The target was stress response regulator protein 1 from Clavispora lusitaniae.

Target sequence: MIVTPVSEVEGEFFKTWSPSMKSTSSNSCNSKNHIDTRDINSFYPSPVEDSEAFIPNNQPYSFLLVDDNEINLRIFRRMLLKLFPNASVRTVQESASVEISHRTLSHYHLIFLDIEMPIVTGTEIASKVRSSRELDQVGLIAVTTKYLCADLELYEKLGFDFTFRKPVEYPTNYILQKIEQVLQTRCGGRV

Starting minibinder sequence: QEFSERDERVLRELRRHLERALRELRRRERSGEGPNDEAVNEFLYSYKFFKSLDPEDEDHRLFERFYRENQELLREFFRRMFRLKRRQQ

In silico complex, binder last:
């Protein structure tokens, strides 16, 4: 029996690939701190190629990524370092290991949180961070597959400054701009 | 080329993602639904991301091992994606 190479099957698939199939799922929630799905419909789904026309932010920000999936951590860390070449990016796979205190978190300018994680959820972490006035300058960004209107309104109420929908497949400039807006809001863009 | 314990976890996670995406594609093919699903889209994005890296990148080499070790599952994934996309168009 002749086994078709993956490259042939893959090639046939990508001949028919469409960048977005979600044009009817536009989000018109009351919350404005999330990806505008109307922008998504015009985007090209290449995680690398859309970055050619952006200017990296060279400020040495400190970022924390919390996600129970090592793949997501690895991909998102690489994306952040492309946008912020001088940033320090720490990753944590086990959300329960994150100590919510001024001593451990106050030096981060942004914390990126997956929502659905075992033991300690992203919403639980966000609630604790926002109950501490000493951490008010730390930005919180949700990175999640749960992206309904009700979900987004909840994240805003819990104190997330912005929400990206997974997979984070947007033009590089757009991602950079949204992150910079949170940094401006929380710490005035200062390191 | 030696891979760290953390790299081995990534390989296992990639395989788990592929298996989850396949379970959903099989279900959707039976039900007549299209391929647009969160798990399917997440795996496809991860696949494209690692594949597009510089060949000398350590993550690209990790992807090459994943690719070699999961040939049958990857063929099934792309065949089902192709069929479901065709049906939708």
């Amino acid at each position: 029996m002749i086994v078709t190479p993956v490259s042939e099957v893959e090639g046939e698939f990508f001949k028919t690939w469409s960048p977005s199939m979600k044009s009817t799922s536009s989000n018109s929630c009351n919350s404005k701190n999330h990806i505008d799905t109307r922008d998504i419909n015009s985007f090209y789904p290449s995680p690398v190629e859309d970055s050619e026309a952006f200017i990296p932010n060279n400020q040495p920000y400190s970022f924390l990524l919390v996600d129970d999936n090592e793949i997501n951590l690895r991909i998102f860390r690489r994306m952040l370092l492309k946008l912020f070449p001088n940033a320090s990016v720490r990753t944590v796979q086990e959300s329960a290991s994150v100590e919510i205190s001024h001593r451990t978190l106050s030096h981060y300018h942004l914390i990126f949180l997956d929502i659905e994680m075992p033991i300690v959820t992203g919403t639980e972490i966000a609630s604790k961070v926002r109950s501490s006035r000493e951490l008010d300058q730390v930005g919180l960004i949700a990175v999640t597959t749960k992206y309904l209107c009700a979900d987004l309104e909840l994240y805003e109420k819990l104190g997330f400054d912005f929400t990206f929908r997974k997979p984070v497949e947007y033009p590089t400039n757009y991602i950079l701009q949204k992150i910079e807006q949170v940094l401006q809001t929380r710490c005035g863009g200062r390191v | 080329q030696e891979f760290s314990e953390r790299d081995e976890r990534v390989l296992r996670e990639l395989r788990r993602h592929l298996e989850r995406a396949l379970r959903e594609l099989r279900r959707r093919e039976r039900s007549g639904e299209g391929p647009n699903d969160e798990a399917v889209n997440e795996f496809l994005y991860s696949y494209k991301f690692f594949k597009s890296l510089d060949p000398e990148d350590e993550d690209h080499r990790l992807f090459e091992r994943f690719y070699r070790e999961n040939q049958e599952l990857l063929r099934e994934f792309f065949r089902r994606m192709f069929r479901l996309k065709r049906r939708q168009q």

All structures and changes in binding described here came from computation, not experiment.

Lys48Gly/Glu58Gln was predicted to be tolerated, and the starting design remained the current lead. Binder Lys48 had rested against target Phe14 and formed a salt bridge with Glu169, whereas glycine only grazed target Tyr44 and Pro45. Position 58 had no stable contact in either form. New hydrogen bonds from binder Glu13 to the target backbone may have offset the loss.

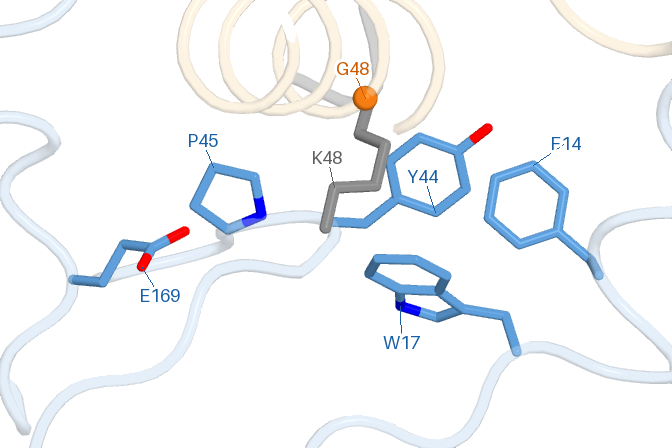
Lys48Gly, with the old side chain in gray, the new residue in orange and target residues including Phe14 and Glu169 in blue. These views use one predicted model apiece and draw its polar contacts as dashes; the text goes by what most predictions agree on, which may be fewer bonds.

Phe50Ala/Met81Phe scored far below the current lead, and the mutant could not be placed reliably on the target. Binder Phe50 had covered Ile71, Arg74 and Ile75 on a target helix, while Met81 had touched target Phe13. Removing a large ring from that largely hydrophobic patch was a plausible cause, though crowding at position 81 could also have contributed.

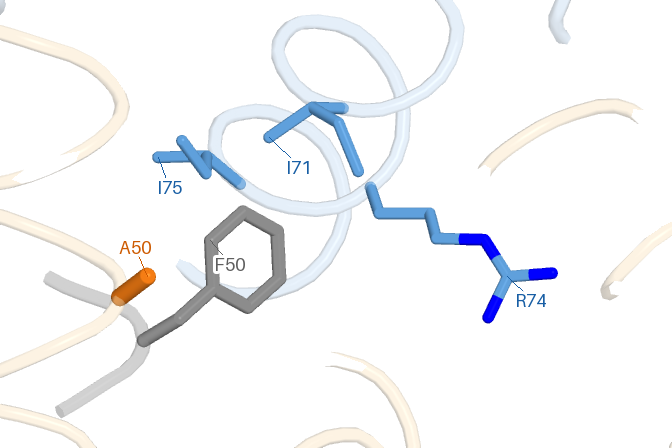
Phe50Ala beside target Ile71, Arg74 and Ile75.

Arg6Glu/Asn36Ser/Lys51Asn/Asp57Glu was predicted to be severely damaging. Reversing the charge at binder position 6 replaced a salt bridge to target Glu70 with a like-charge pairing, although the glutamate reached target Arg74. The binder shifted, and position 51 exchanged its salt bridge with target Glu10 for contacts with Thr16 and Trp17. Binder Glu57 still paired with target Arg78 and Ser36 made no lasting contact, so suspicion fell on the two lost positive charges.

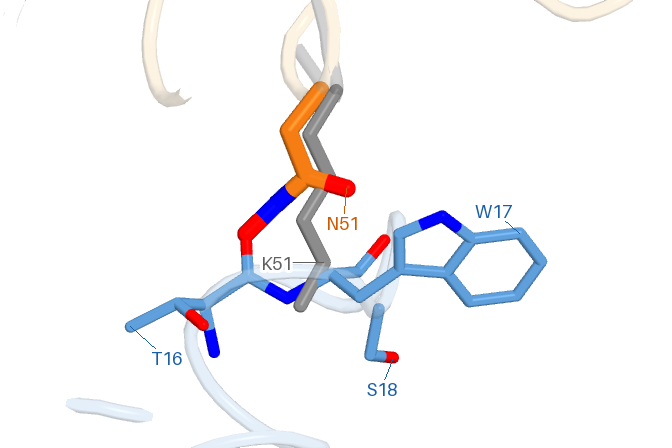
Lys51Asn near target Thr16, Trp17 and Ser18, with the old binder laid onto the new pose.

The Leu53His/Asp57Glu mutant scored below the current lead. Both positions lay in a binder loop facing target Arg78. Glutamate preserved the salt bridge, but histidine lost most of leucine's packing against the arginine, which may explain the decline.

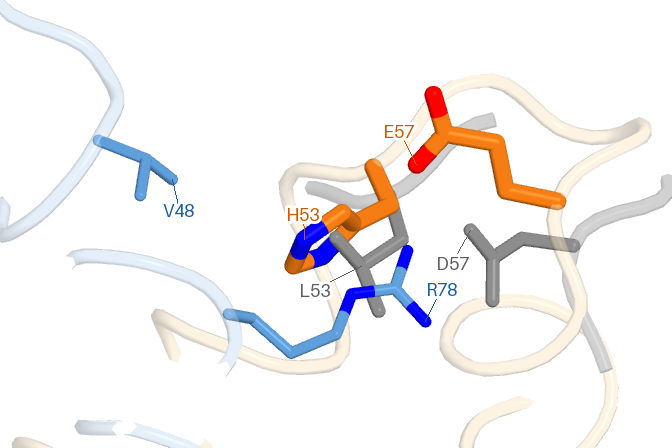
Leu53His and Asp57Glu with target Val48 and Arg78.

Asn36Gln/Tyr45Asn/Lys48Arg/Arg79Phe scored about level with the current lead and was not kept. Binder Tyr45 had spanned target Ile75, Pro167 and Glu169, but asparagine reached only the proline. Binder Arg48 lay against target Phe14 without bridging to Glu169, Phe79 gave up a hydrogen bond to target Thr4, and Gln36 had no consistent partner. The contacts did not explain why these losses cost so little.

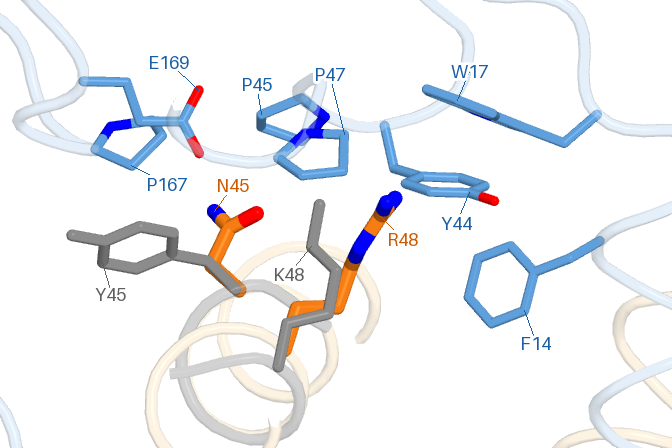
Tyr45Asn and Lys48Arg among target residues including Phe14, Pro167 and Glu169.

Glu58Ala/Gln71Asn was predicted to be tolerated, leaving the current lead unchanged. Binder position 58 again stayed off the interface. The shorter Asn71 drew back from target Val6, perhaps harmlessly because other binder side chains still surrounded that valine.

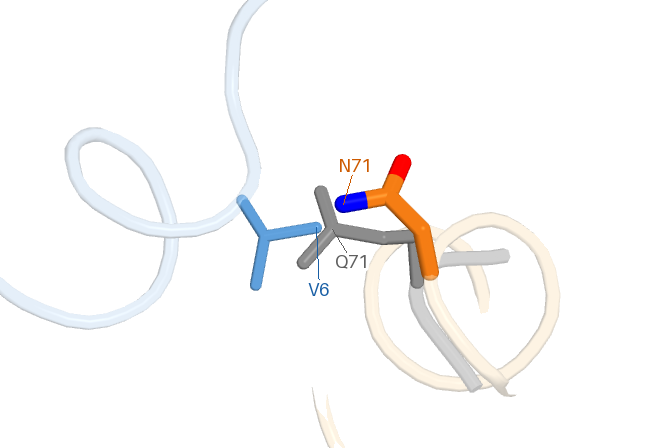
Gln71Asn next to target Val6.

For Asp7Glu/Gln71Ile, the predicted effect was damaging. Despite keeping its charge, binder Glu7 lost the salt bridge that aspartate had made with target Arg74, and Ile71 only brushed target Val6. Binder Arg6 also let go of its polar partners, target Glu70 and Thr91. Disturbance of this charged cluster may have mattered, but neither mutation was tested alone.

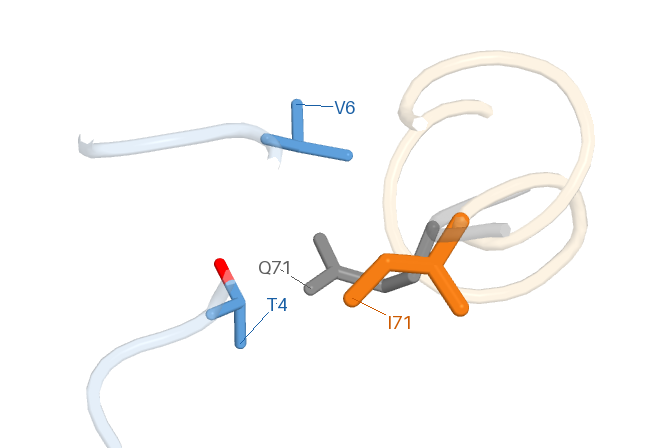
Gln71Ile with target Thr4 and Val6.

Tyr45Phe/Phe82Ile scored above the starting design and became the current lead. Binder Phe45 kept the ring's contacts with target Ile75, Pro167 and Glu169 while losing tyrosine's hydrogen bond to the Val168 backbone, suggesting that the hydroxyl was dispensable. Binder Ile82 met target Glu12 and Phe13 as phenylalanine had. Elsewhere, binder Lys85 engaged target Thr16 and Asp7 lost its bridge to target Arg74, so the source of the gain was unclear.

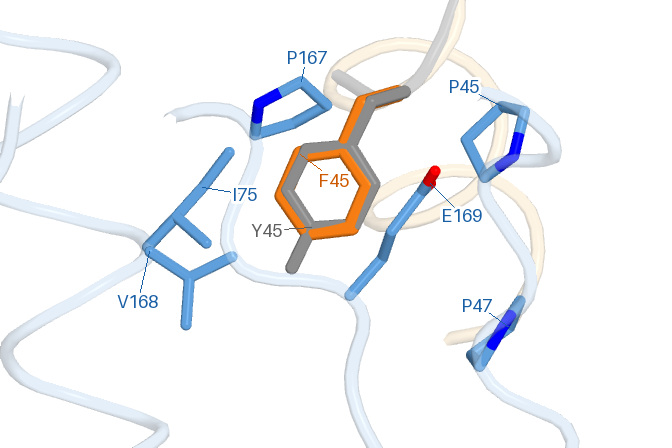
Tyr45Phe among target residues including Ile75, Pro167, Val168 and Glu169.

Glu38Asp/Lys48Arg was predicted to be advantageous and was carried forward. In the preceding lead, binder Lys48 had contacted only target Phe14. Arginine added target Trp17 and a salt bridge to Glu169, while binder Asp38 stayed against target Thr145. A flat, charged guanidinium group suits a site that is both aromatic and acidic, but Arg48 had brought no net gain in an earlier combination, so any benefit probably depended on context.

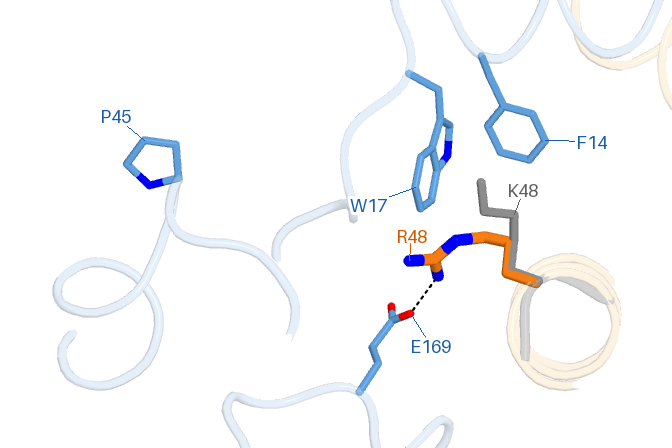
Lys48Arg with target Phe14, Trp17, Pro45 and Glu169.

The Glu13Leu/Leu14Ala/Glu42Gln/Lys85Glu mutant scored above the current lead and replaced it. Binder Leu13 traded glutamate's hydrogen bonds for packing against target Asn69 and Ile71, as Ala14 largely withdrew from that isoleucine. Binder Gln42 stayed on target Lys166, Glu85 lost lysine's hold on target Thr16, and His17 regained a hydrogen bond to target Asn69. Removing a negative charge beside target Glu70 may have helped, though no single mutation could be credited.

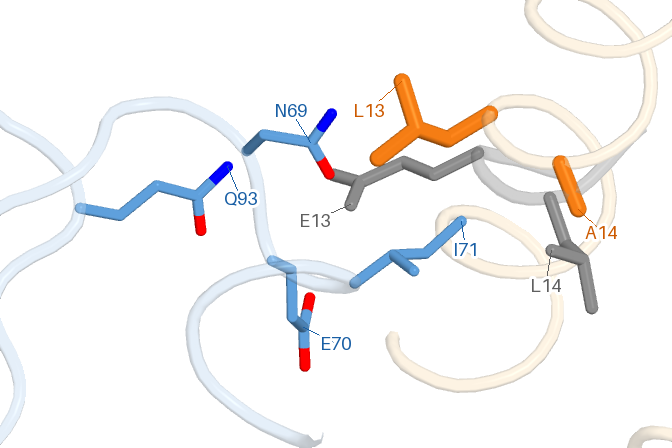
Glu13Leu and Leu14Ala beside target Asn69, Glu70, Ile71 and Gln93.

Arg6Glu/Ala14Ile/Arg48Lys/Arg75Tyr was predicted to be damaging. Binder Glu6 again sat close to target Glu70, making repulsion a likely contributor. Binder Tyr75 moved onto target Thr4 and Val9, giving up arginine's contacts with Val3 and Val6 and its backbone hydrogen bond. Little changed at the other binder sites: Lys48 kept arginine's partners, and Ile14 only skimmed target Ile71.

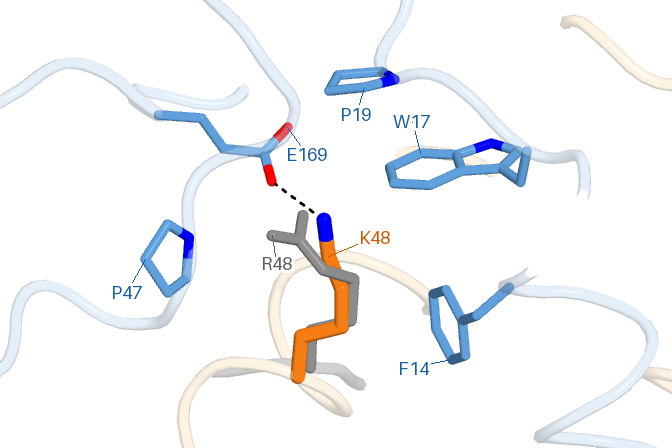
Arg48Lys among target residues including Phe14, Trp17 and Glu169.

Glu85Gly/Arg86Lys scored on a par with the current lead and was not adopted. Binder Glu85 had made only glancing contact, so glycine removed little. Binder Lys86 lost arginine's salt bridge to target Glu12, suggesting that this pair contributed little.

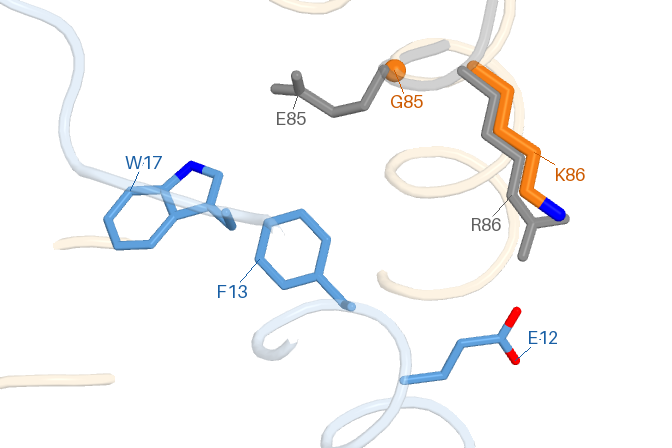
Glu85Gly and Arg86Lys near target Glu12, Phe13 and Trp17.

With Ala14Leu/Phe50Met, the design scored below the current lead. Binder Leu14 restored packing against target Ile71, but Met50 failed to hold the ring's contacts with target Ile71 and Ile75. Together with the earlier mutant carrying Ala50, this suggested that the patch favored a broad, rigid side chain over one that was merely hydrophobic.

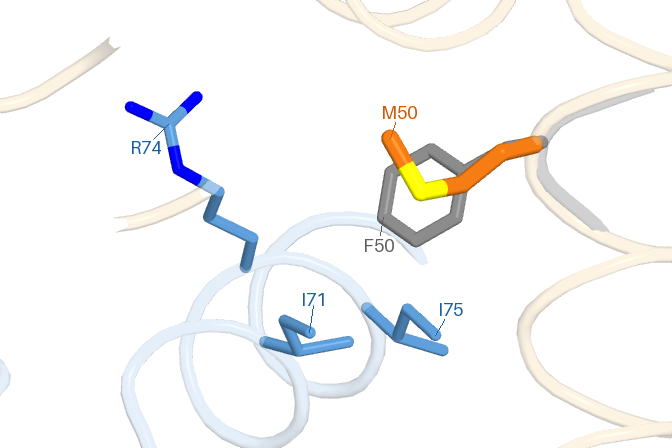
Phe50Met beside target Ile71, Arg74 and Ile75.

Asn36Glu/Glu85Met was predicted to be strongly damaging, and no trustworthy bound arrangement emerged. Binder Asn36 had only grazed target Ser20, as Glu85 had target Phe13 and Trp17. Such slight contacts did not account for the result, especially as Gln36 and Gly85 had each appeared in tolerated mutants.

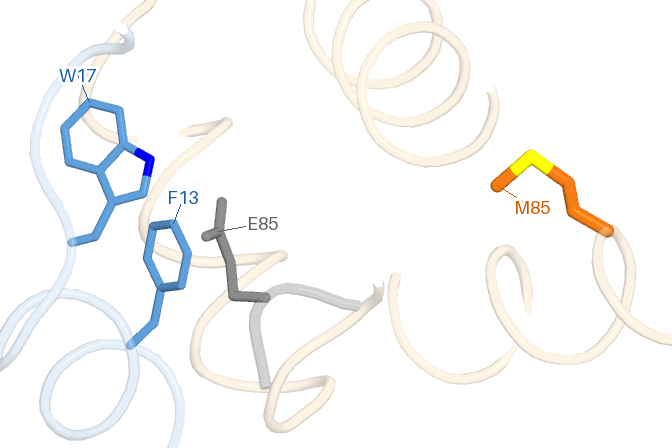
Glu85Met near target Phe13 and Trp17, with the mutant laid onto the earlier design's pose.

His17Asn/Ser46Ala was predicted to be tolerated but did not displace the current lead. Binder Asn17 lost histidine's hydrogen bond to target Asn69, and position 46 remained at the fringe of target Ile71 and Ile75. Added packing by binder Val10 and Leu13 may have compensated.

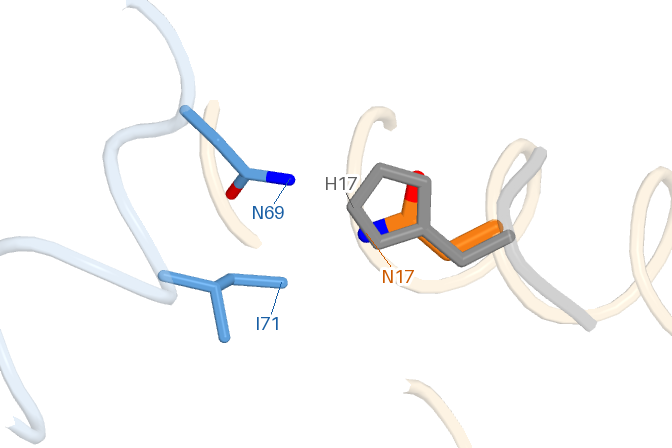
His17Asn with target Asn69 and Ile71.

The best design was Glu13Leu/Leu14Ala/Glu38Asp/Glu42Gln/Tyr45Phe/Lys48Arg/Phe82Ile/Lys85Glu. It scored far above the starting design, and its interface was predicted with confidence.

Final sequence: QEFSERDERVLRLARRHLERALRELRRRERSGEGPNDDAVNQFLFSYRFFKSLDPEDEDHRLFERFYRENQELLREFFRRMIRLERRQQ

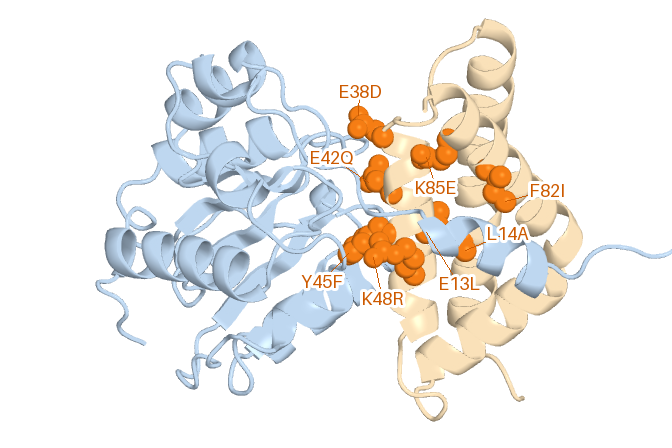
The final complex, with the target in pale blue, the binder in pale orange and side chains that differ from the start as orange spheres.

Overall, the predictions favored hydrophobic cover over two parts of the target, although mutations always came in groups and individual roles remained inferences. Around target Ile71, Ile75 and Pro167, the favored binder carried leucine at 13 and phenylalanines at 45, 49 and 50. Over target Val6, Phe13, Phe14 and Trp17, it placed Leu44, Tyr67, Leu74 and Phe78, none of which was varied, along with Met81 and Ile82.

Around these patches, the predictions favored complementary charges. Binder Arg6, Arg48 and Lys51 met target Glu70, Glu169 and Glu10, respectively, while short acidic side chains at binder positions 7, 57 and 59 served target Arg74 and Arg78, and Asp38 paired with target Arg165. Binder positions 17, 48, 58 and 86 appeared forgiving. The binder changes to avoid, on these predictions, were removing the Phe50 ring and putting an acid at position 6, with weaker evidence against lengthening Asp7 or replacing Lys51 or Leu53. The unexplained Asn36Glu/Glu85Met pair was also strongly disfavored.